# What Makes a Nanobody Fit This Exonuclease Domain

The target is an exonuclease domain-containing protein from Virgibacillus, and the sequence shown may be only one domain of it.

Target: MFVSIDFETANEKRSSPCAVGIVIANETDIIDEYYSLIHPLAEFRSMNINIHGITPKQVEDAPTFAELWPKLYQYLSRM

Starting nanobody, numbered sequentially along the chain: QVQLVESGGGLVQAGGSLRLSCAASGFTISKSQVYWYRQAPGKEREWVAAILTIFDLPRYADSVKGRFTISRDNAKNTVYLQMNSLKPEDTAVYYCNVARFYSIRRVESYWGQGTQVTVSA

In silico complex, binder last:
């Protein structure tokens, strides 16, 4: 069983996450997927928006990474 | 195919309570981010509350903290907004909004039709 965690960023900085995806899979199948928007607390670059399609408007009321991290950590620790 | 239907609005006296429902069809709400917004006449739409359903992570605007509670019932594919200690300034049309992910790079936003909440002094 494999767990993959990927982020999209608002700009070139790693401190600007605007979405997270968690994929749980075995050797042949995706078992489950979980996603969340994240408020990056940073400016969006148009190049990043063009790549992933996530806009400032979509994330304006989403949790920040700081709000999300304790829940994400707790979730991942139970796997 | 995706539909969100709000219900539970109405007329209530200040200090009263209402429970709003946002029922989803065409997708499973338990993996979505669900937001409640409201819009009073002549004002911009403002965020009220949100829940990241996979972690049961509720969030609230400062103006409603301690009075409103967002919750979910996955079996009914529904999110609720329990509104207590209502004030005349809570008068608005309330909308639910869902961010539904198909993948990390494909998220779609859906809106309900709105439900009117009127709080009389």
């Amino acid at each position: 069983m494999f767990v993959s965690i990927d982020f999209e960023t608002a700009n070139e900085k790693r401190s600007s996450p605007c979405a997270v995806g968690i994929v749980i899979a075995n050797e042949t199948d995706i078992i489950d997927e979980y996603y969340s928007l994240i408020h990056p607390l940073a400016e969006f670059r148009s190049m990043n928006i063009n790549i992933h399609g996530i806009t400032p408007k979509q994330v304006e009321d989403a949790p920040t990474f700081a709000e999300l991290w304790p829940k994400l950590y707790q979730y991942l620790s139970r796997m | 195919q995706v539909q969100l239907v709000e219900s539970g609005g109405g007329l209530v006296q200040a200090g009263g309570s209402l429970r709003l429902s946002c029922a989803a069809s065409g997708f499973t709400i338990s993996k979505s981010q669900v937001y409640w917004y409201r819009q009073a006449p002549g004002k911009e739409r403002e965020w009220v509350a949100a829940i990241l359903t996979i972690f049961d992570l509720p969030r609230y605007a400062d103006s409603v903290k301690g009075r409103f509670t967002i919750s979910r019932d996955n079996a009914k594919n529904t999110v609720y907004l329990q509104m207590n200690s209502l004030k005349p300034e809570d008068t608005a049309v309330y909308y639910c909004n869902v961010a539904r992910f198909y993948s990390i790079r494909r998220v779609e936003s859906y809106w309900g039709q709105g439900t009117q909440v009127t709080v009389s002094a």

None of the binders here has been made or tested; the structures and the binding effects are all computed predictions.

## 1. Y35F, R59D and V107S

What happens if the starting design takes Y35F in CDR1, R59D in CDR2 and V107S in CDR3? The design is predicted to bind much more weakly, so the starting design remains the current lead. In that lead, the binder's Y35 rests against the target's D61 and A62. R59 hydrogen-bonds to the backbone of D61, touches P63 and forms a salt bridge with E67, while V107 makes only fleeting contact. The model finds no reliable placement for the new version. One likely factor is charge: aspartate at 59 cannot pair with the acidic E67. The three mutations are not separated, though.

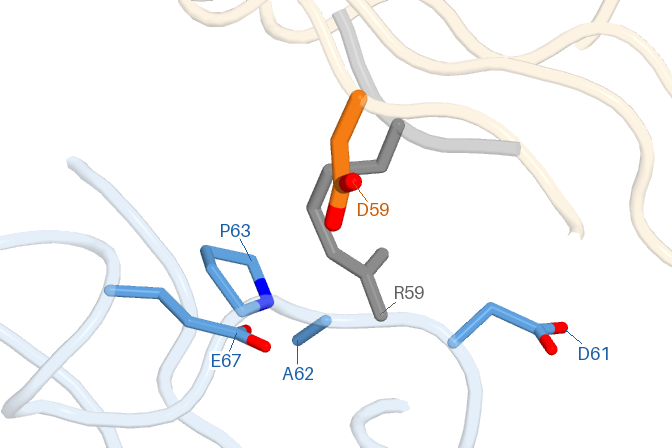
Close-up of R59D, with the old side chain in gray, the new one in orange and the target's D61, A62, P63 and E67 in blue. Each close-up shows one of several predicted models, with close polar atoms joined by dashes; the description keeps to bonds found in a majority of the models.

## 2. L52F, F101P and I104T

Could L52F in CDR2, together with F101P and I104T in CDR3, improve the current lead? This combination is predicted to weaken binding greatly, and the lead stays as it was. Before the change, L52 touches the target's S36, F101 lies against Y35, S36 and L37, and I104 covers a broad patch: D6, F7, E8, A19, V20, G21 and Y35. Afterward, no dependable pose emerges to show what replaces these contacts. Threonine is smaller than isoleucine and probably covers less of that patch, but the blame cannot be divided among the three.

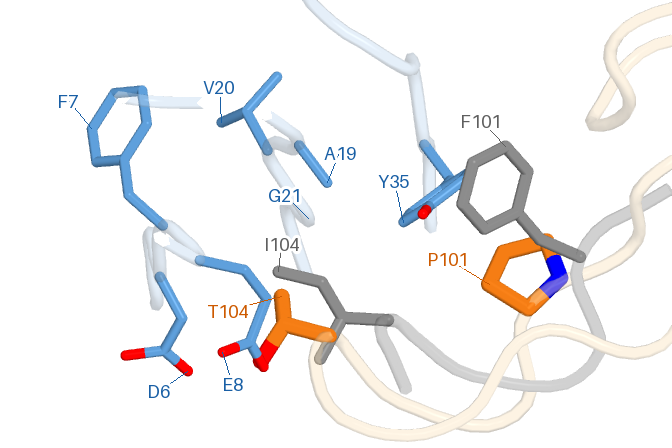
Close-up of I104T and F101P, with the target's D6, F7, E8, A19, V20, G21 and Y35 drawn.

## 3. Q33F, Y35S and F55I

How does the current lead respond to Q33F and Y35S in CDR1 plus F55I in CDR2? Binding is predicted to diminish sharply, and the lead is unchanged. The original Q33 hydrogen-bonds to the target's S36 and to the backbone of L37. The binder's Y35 packs against D61 and A62, and F55 against L68, K71, L72 and Y75. With the mutations, the modelled position is too uncertain to read. Phenylalanine cannot make the hydrogen bonds of glutamine's side chain, which may contribute. This design does not show what F55I does alone.

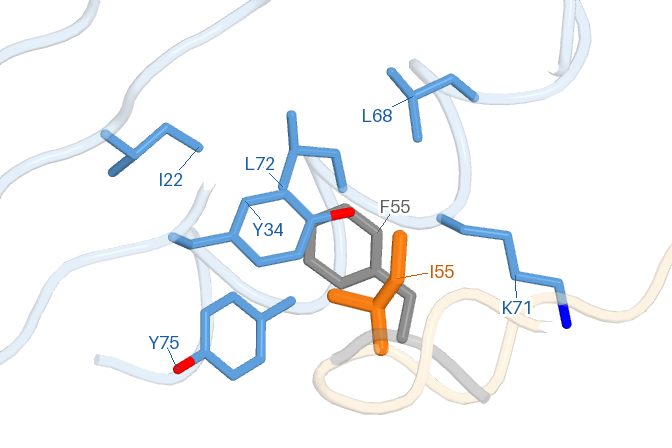
Close-up of F55I, with the target's I22, Y34, L68, K71, L72 and Y75 drawn.

## 4. L57Y, R59N and F101L

Would L57Y and R59N in CDR2, with F101L in CDR3, suit the target better? This design, too, is predicted to bind far more weakly, so it is not carried forward. In the lead, L57 sits on the target's L68 and K71, R59 engages D61, P63 and E67, and F101 covers Y35, S36 and L37. The mutated interface cannot be placed with confidence. Asparagine carries no charge to pair with E67, which is one possible reason among the three changes.

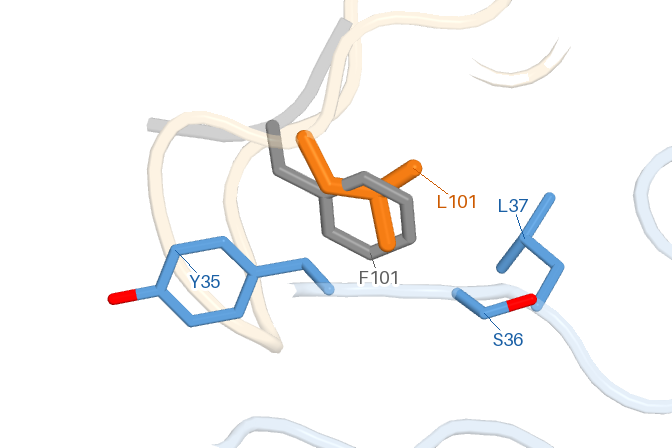
Close-up of F101L, with the target's Y35, S36 and L37 drawn.

## 5. T53L

What does a single mutation in CDR2, T53L, do where the original side chain has no steady partner? It is predicted to weaken binding, and the current lead holds. T53 makes no lasting contact with the target, and L53 merely grazes the target's Y35. The extra greasy surface gains almost nothing, but the contacts do not explain why binding should actually get weaker.

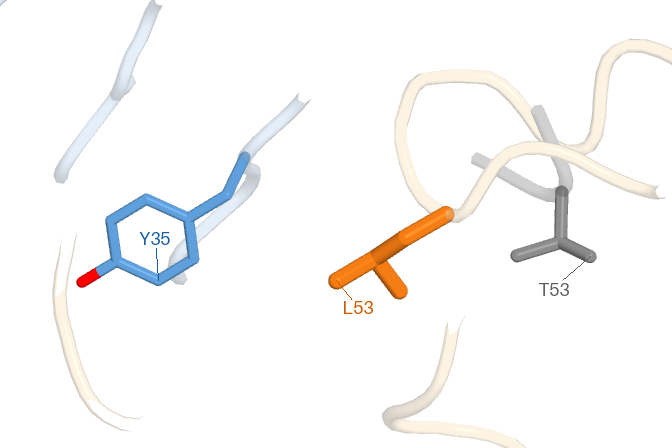
Close-up of T53L, with the target's Y35 drawn.

## 6. F55I and I104R

Can F55I in CDR2 pair with I104R in CDR3, which puts a positive charge in place of a greasy side chain? The pair is predicted to strengthen binding, and this design becomes the current lead. I55 keeps F55's contacts with the target's L68, K71 and L72 but loses Y75. R104 gives up most of I104's broad patch, keeping Y35 and adding a hydrogen bond to the backbone of H52.

The whole binder also shifts. Its I54 now reaches Y75, L57 reaches E67, and R100 forms a salt bridge with D32, while Q33 loses its contacts with S36 and its hydrogen bond to the L37 backbone. Arginine's ability to hydrogen-bond, which isoleucine's side chain lacks, may help, but neither mutation can be credited alone.

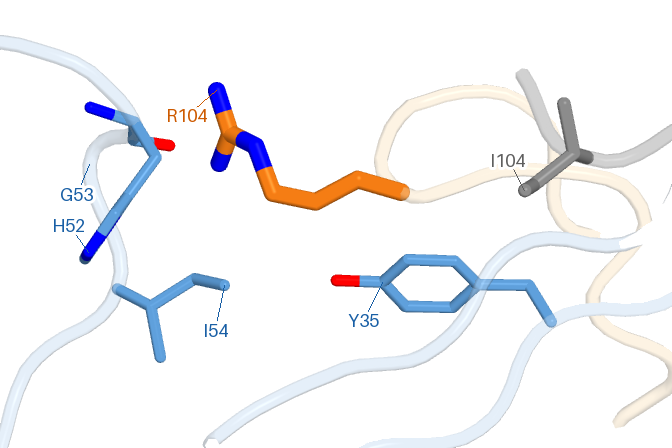
Close-up of I104R, with the old binder laid onto the new pose and the target's Y35, H52, G53 and I54 drawn.

## 7. V107Y

Does V107Y, a larger and aromatic side chain in CDR3, find something to hold? On its own in this lead, it is predicted to diminish binding severely, and the lead is kept. V107 has no steady target contact to lose, and the model gives no trustworthy position for Y107. The contacts therefore leave the result unexplained; the added bulk may simply not suit this version of the interface.

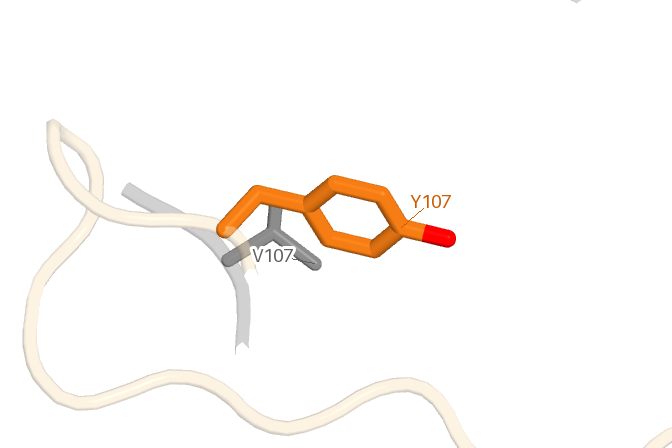
Close-up of V107Y, with the variant laid onto the earlier design's pose and no target residue close enough to be drawn.

## 8. I54S, A99K and V107Y

What if V107Y comes with I54S in CDR2 and A99K in CDR3? Together they are predicted to boost binding, and this design takes over as the current lead. S54 only brushes the target's Y34, where I54 had packed on Y34 and Y75. K99, like A99 before it, has no steady contact. Y107 now lies against L37 and Q58 and hydrogen-bonds to Q58.

The pose shifts again: Q33 regains its hydrogen bond to S36, and the binder's Y35 and Y37 engage D61. In exchange, I55 loses L68, L57 loses E67, and R100 loses its salt bridge with D32. Tyrosine's mix of aromatic and polar character plausibly suits Q58, yet the gain belongs to the combination.

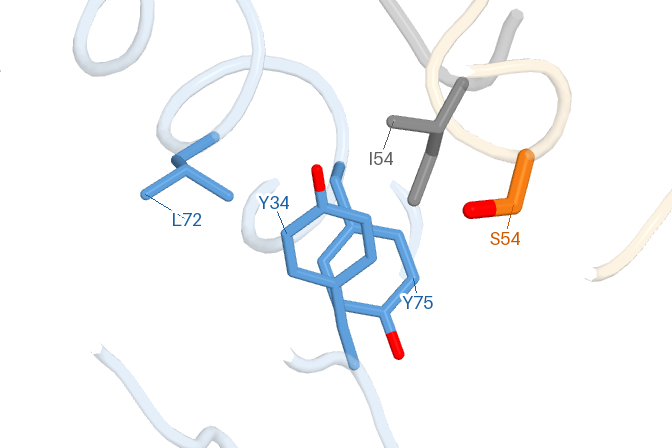
Close-up of I54S, with the target's Y34, L72 and Y75 drawn.

## 9. Y102G

How much can Y102 in CDR3 matter if it hardly meets the target? Y102G alone is predicted to weaken binding greatly, so the current lead stands. Both Y102 and G102 make only marginal contact with the target's Y35. The losses appear next door: F101 leaves S36, and R104 no longer packs on D6 or E8, while R59 gains A62. Perhaps the large tyrosine helps support its neighbors in a way that glycine, with no side chain, cannot.

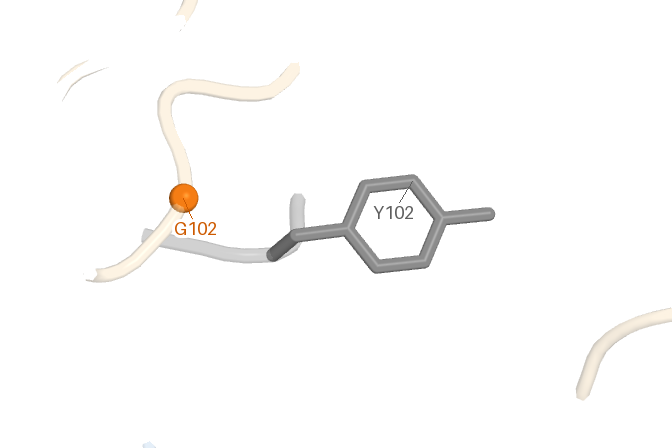
Close-up of Y102G, with no target residue close enough to be drawn.

## 10. R104N, R105N and Y107R

Can CDR3 trade its two neighboring arginines for asparagines, R104N and R105N, while taking Y107R? The result is predicted to bind much more weakly, and the lead does not change. In that lead, R104 and R105 both form salt bridges with the target's E8. R104 also packs on D6, V20 and G21, R105 packs on H52, and Y107 holds L37 and Q58. No clear pose survives the changes. Uncharged asparagine cannot form those salt bridges, a likely contributor, although Y107R is altered at the same time.

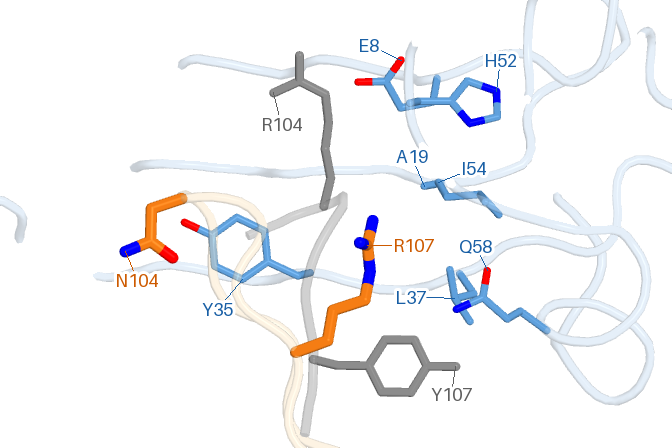
Close-up of R104N and Y107R, with the variant laid onto the earlier design's pose and the target's E8, A19, Y35, L37, H52, I54 and Q58 drawn.

## 11. I55L and R104P

Is there room for I55L in CDR2 alongside R104P in CDR3? The pair is predicted to weaken binding, and the current lead remains. L55 keeps I55's contacts with the target's Y34, K71 and Y75 and even adds L72. P104 still touches V20 and G21 and gains Y35, but it loses D6, E8 and the salt bridge with E8. The missing charge at 104 is the more visible loss, though the two mutations are not tested apart.

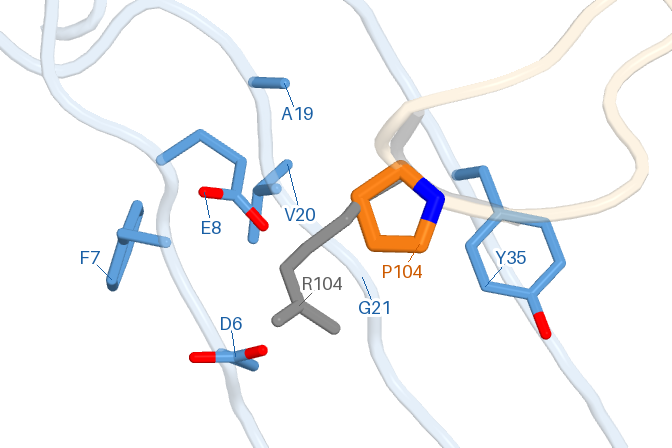
Close-up of R104P, with the target's D6, F7, E8, A19, V20, G21 and Y35 drawn.

## 12. Q33T and F101E

Might Q33T in CDR1 and F101E in CDR3 create useful new polar contacts? They do create some, yet binding is predicted to fall steeply, and the lead is retained. T33 hydrogen-bonds to the target's E67, and E101 forms a salt bridge with K71. But the binder now sits in a different pose, without Q33's hydrogen bonds to S36 and the Y35 backbone or F101's packing on Y35, S36 and L37. Glutamate lacks phenylalanine's aromatic surface, so one salt bridge may be poor compensation.

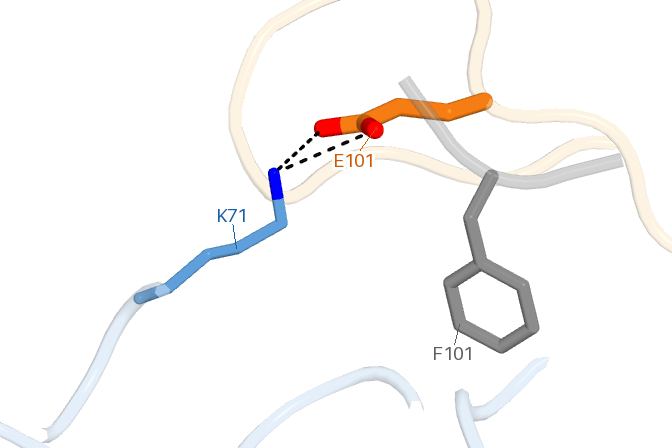
Close-up of F101E, with the old binder laid onto the new pose and the target's K71 drawn.

## 13. R59I and F101W

What if R59I makes CDR2 greasier while F101W enlarges an aromatic side chain in CDR3? The design is predicted to bind far more weakly than the current lead, which carries on. There, R59 hydrogen-bonds to the backbone of the target's D61 and A62, touches P63 and pairs with E67; F101 covers Y35, S36 and L37. The new contacts cannot be modelled reliably. Isoleucine's side chain can neither hydrogen-bond nor pair with an acid, which may matter here, but tryptophan's extra size is a confounder.

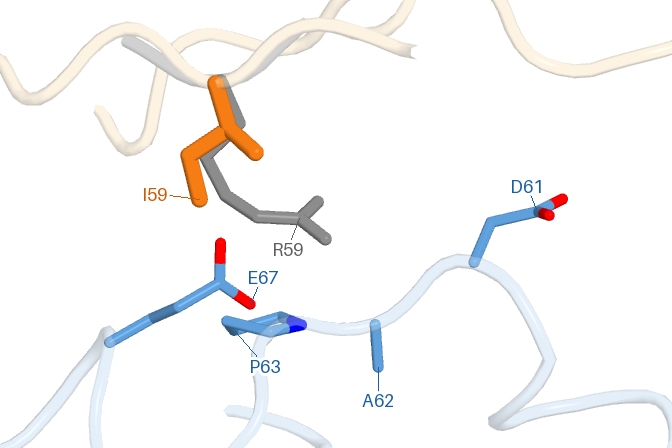
Close-up of R59I, with the variant laid onto the earlier design's pose and the target's D61, A62, P63 and E67 drawn.

## 14. K31L, R59Y and Y107F

Can the lead do without some of its polar groups, through K31L in CDR1, R59Y in CDR2 and Y107F in CDR3? Binding is predicted to weaken markedly, so nothing is carried forward. K31 had a salt bridge with the target's D32, R59 had its links to D61, A62 and E67, and Y107 had a hydrogen bond to Q58. The altered design has no pose worth trusting. Each mutation removes a charged or polar group that had a partner, a reasonable explanation for the combined loss.

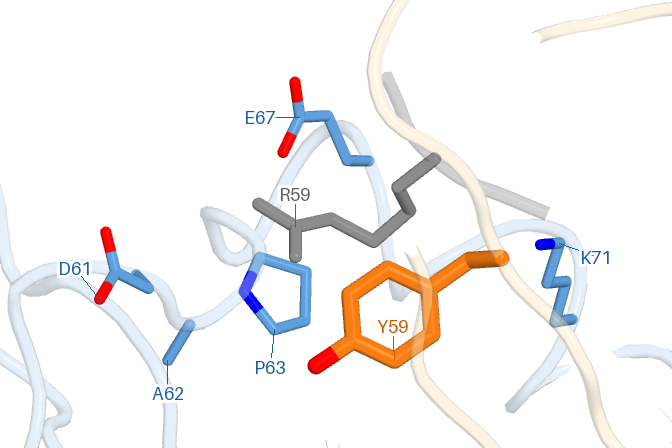
Close-up of R59Y, with the target's D61, A62, P63, E67 and K71 drawn.

## 15. Y35R and Y107W

Does Y35R in CDR1, facing an acidic target residue, work together with Y107W in CDR3? Despite the attractive charge pairing, the design is predicted to bind much more weakly, and the current lead persists. R35 does form a salt bridge with the target's D61, but the binder's Y37 stops packing there. W107 touches I54 and Q58 while losing L37 and the hydrogen bond to Q58. Tryptophan's larger size may fit this spot poorly, though the two changes cannot be disentangled.

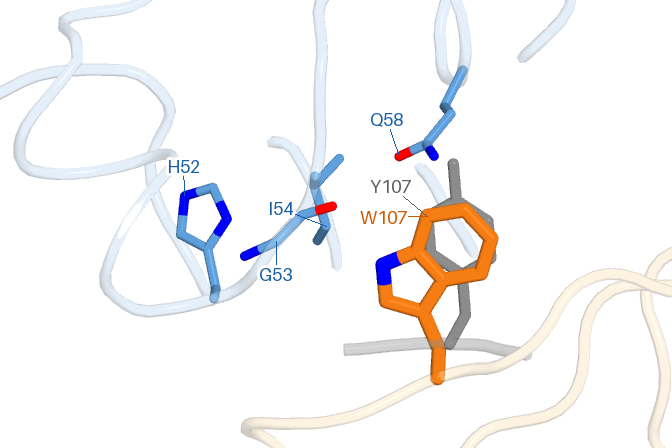
Close-up of Y107W, with the old binder laid onto the new pose and the target's H52, G53, I54 and Q58 drawn.

## 16. L52D

Should an acidic side chain replace a greasy one in CDR2, as in L52D? This single mutation is predicted to strengthen binding, and it gives a new current lead. L52 only skims the target's Y34, S36, P63 and L68. D52 instead packs on Y34 and hydrogen-bonds to it, a polar match that leucine's side chain cannot offer and a likely source of the gain. R59 adjusts too: it gains packing on A62 but loses its hydrogen bond to the A62 backbone and its salt bridge with E67.

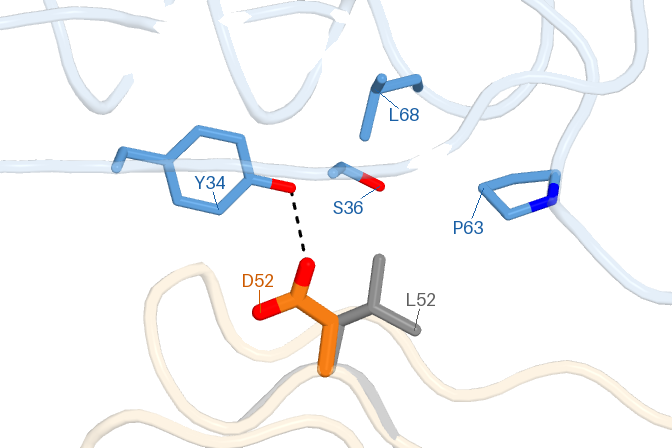
Close-up of L52D, with the target's Y34, S36, P63 and L68 drawn.

## 17. Y35E and S54F

What follows from Y35E in CDR1 and S54F in CDR2? The design is predicted to bind far more weakly, and the current lead is left in place. F54 broadens S54's contact with the target's Y34 to include D32 and Y75. Meanwhile, E35 sits close to D61, Q33 loses its hydrogen bond to the Y35 backbone, and I55 loses Y75. Two negative charges near each other probably repel, which could outweigh the added aromatic packing.

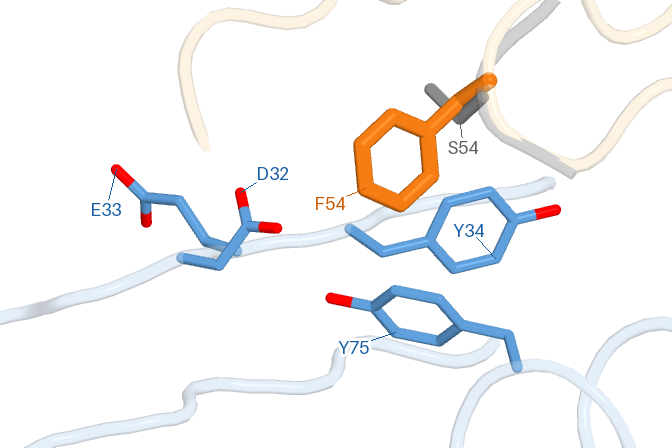
Close-up of S54F, with the target's D32, E33, Y34 and Y75 drawn.

## The final design

The best design is the one reached with L52D. Relative to the start, it carries L52D, I54S, F55I, A99K, I104R and V107Y, and it is predicted to bind far more tightly.

Final design: QVQLVESGGGLVQAGGSLRLSCAASGFTISKSQVYWYRQAPGKEREWVAAIDTSIDLPRYADSVKGRFTISRDNAKNTVYLQMNSLKPEDTAVYYCNVKRFYSRRRYESYWGQGTQVTVSA

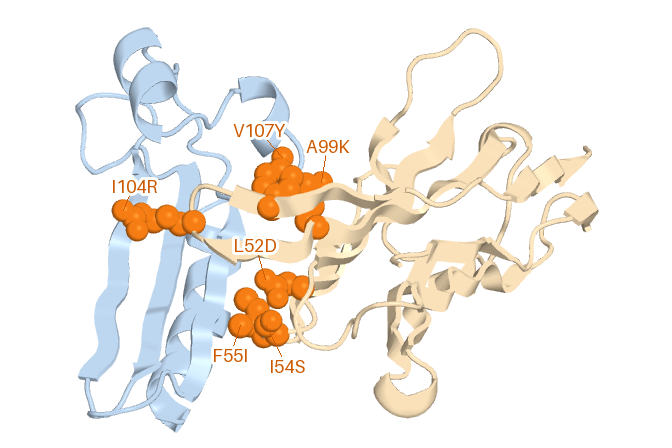
The whole final complex, with the target in pale blue, the binder in pale orange and the side chains that differ from the start as orange spheres.

## What this target wants from a binder

The predictions favor arginines at 104 and 105, facing the target's acidic E8. Shorter, uncharged replacements at 104 accompany weaker predictions, always with other mutations present. At 101, they favor phenylalanine against Y35, S36 and L37: proline, leucine, glutamate and tryptophan all appear only in weaker combinations.

Near D61, tyrosine at 35 and arginine at 59 are the safest choices. Every replacement tried at either position belongs to a much weaker design, though never alone. Arginine's salt bridge with E67 seems dispensable, since L52D improves the prediction without it.

Position 52 gives the clearest lesson: aspartate, tested by itself, suits Y34. Isoleucine works at 55 in the final setting, and tyrosine at 107 can engage L37 and Q58, but its value depends on its companions, because V107Y alone fared badly in an earlier lead. Keeping Y102 is also favored, even though it hardly touches the target.

The things to avoid are negative charge beside D61, uncharged side chains opposite E8, and greasy additions without a partner, such as T53L. A new contact is not a gain in itself: several designs add a salt bridge or more packing and are still predicted to bind more weakly.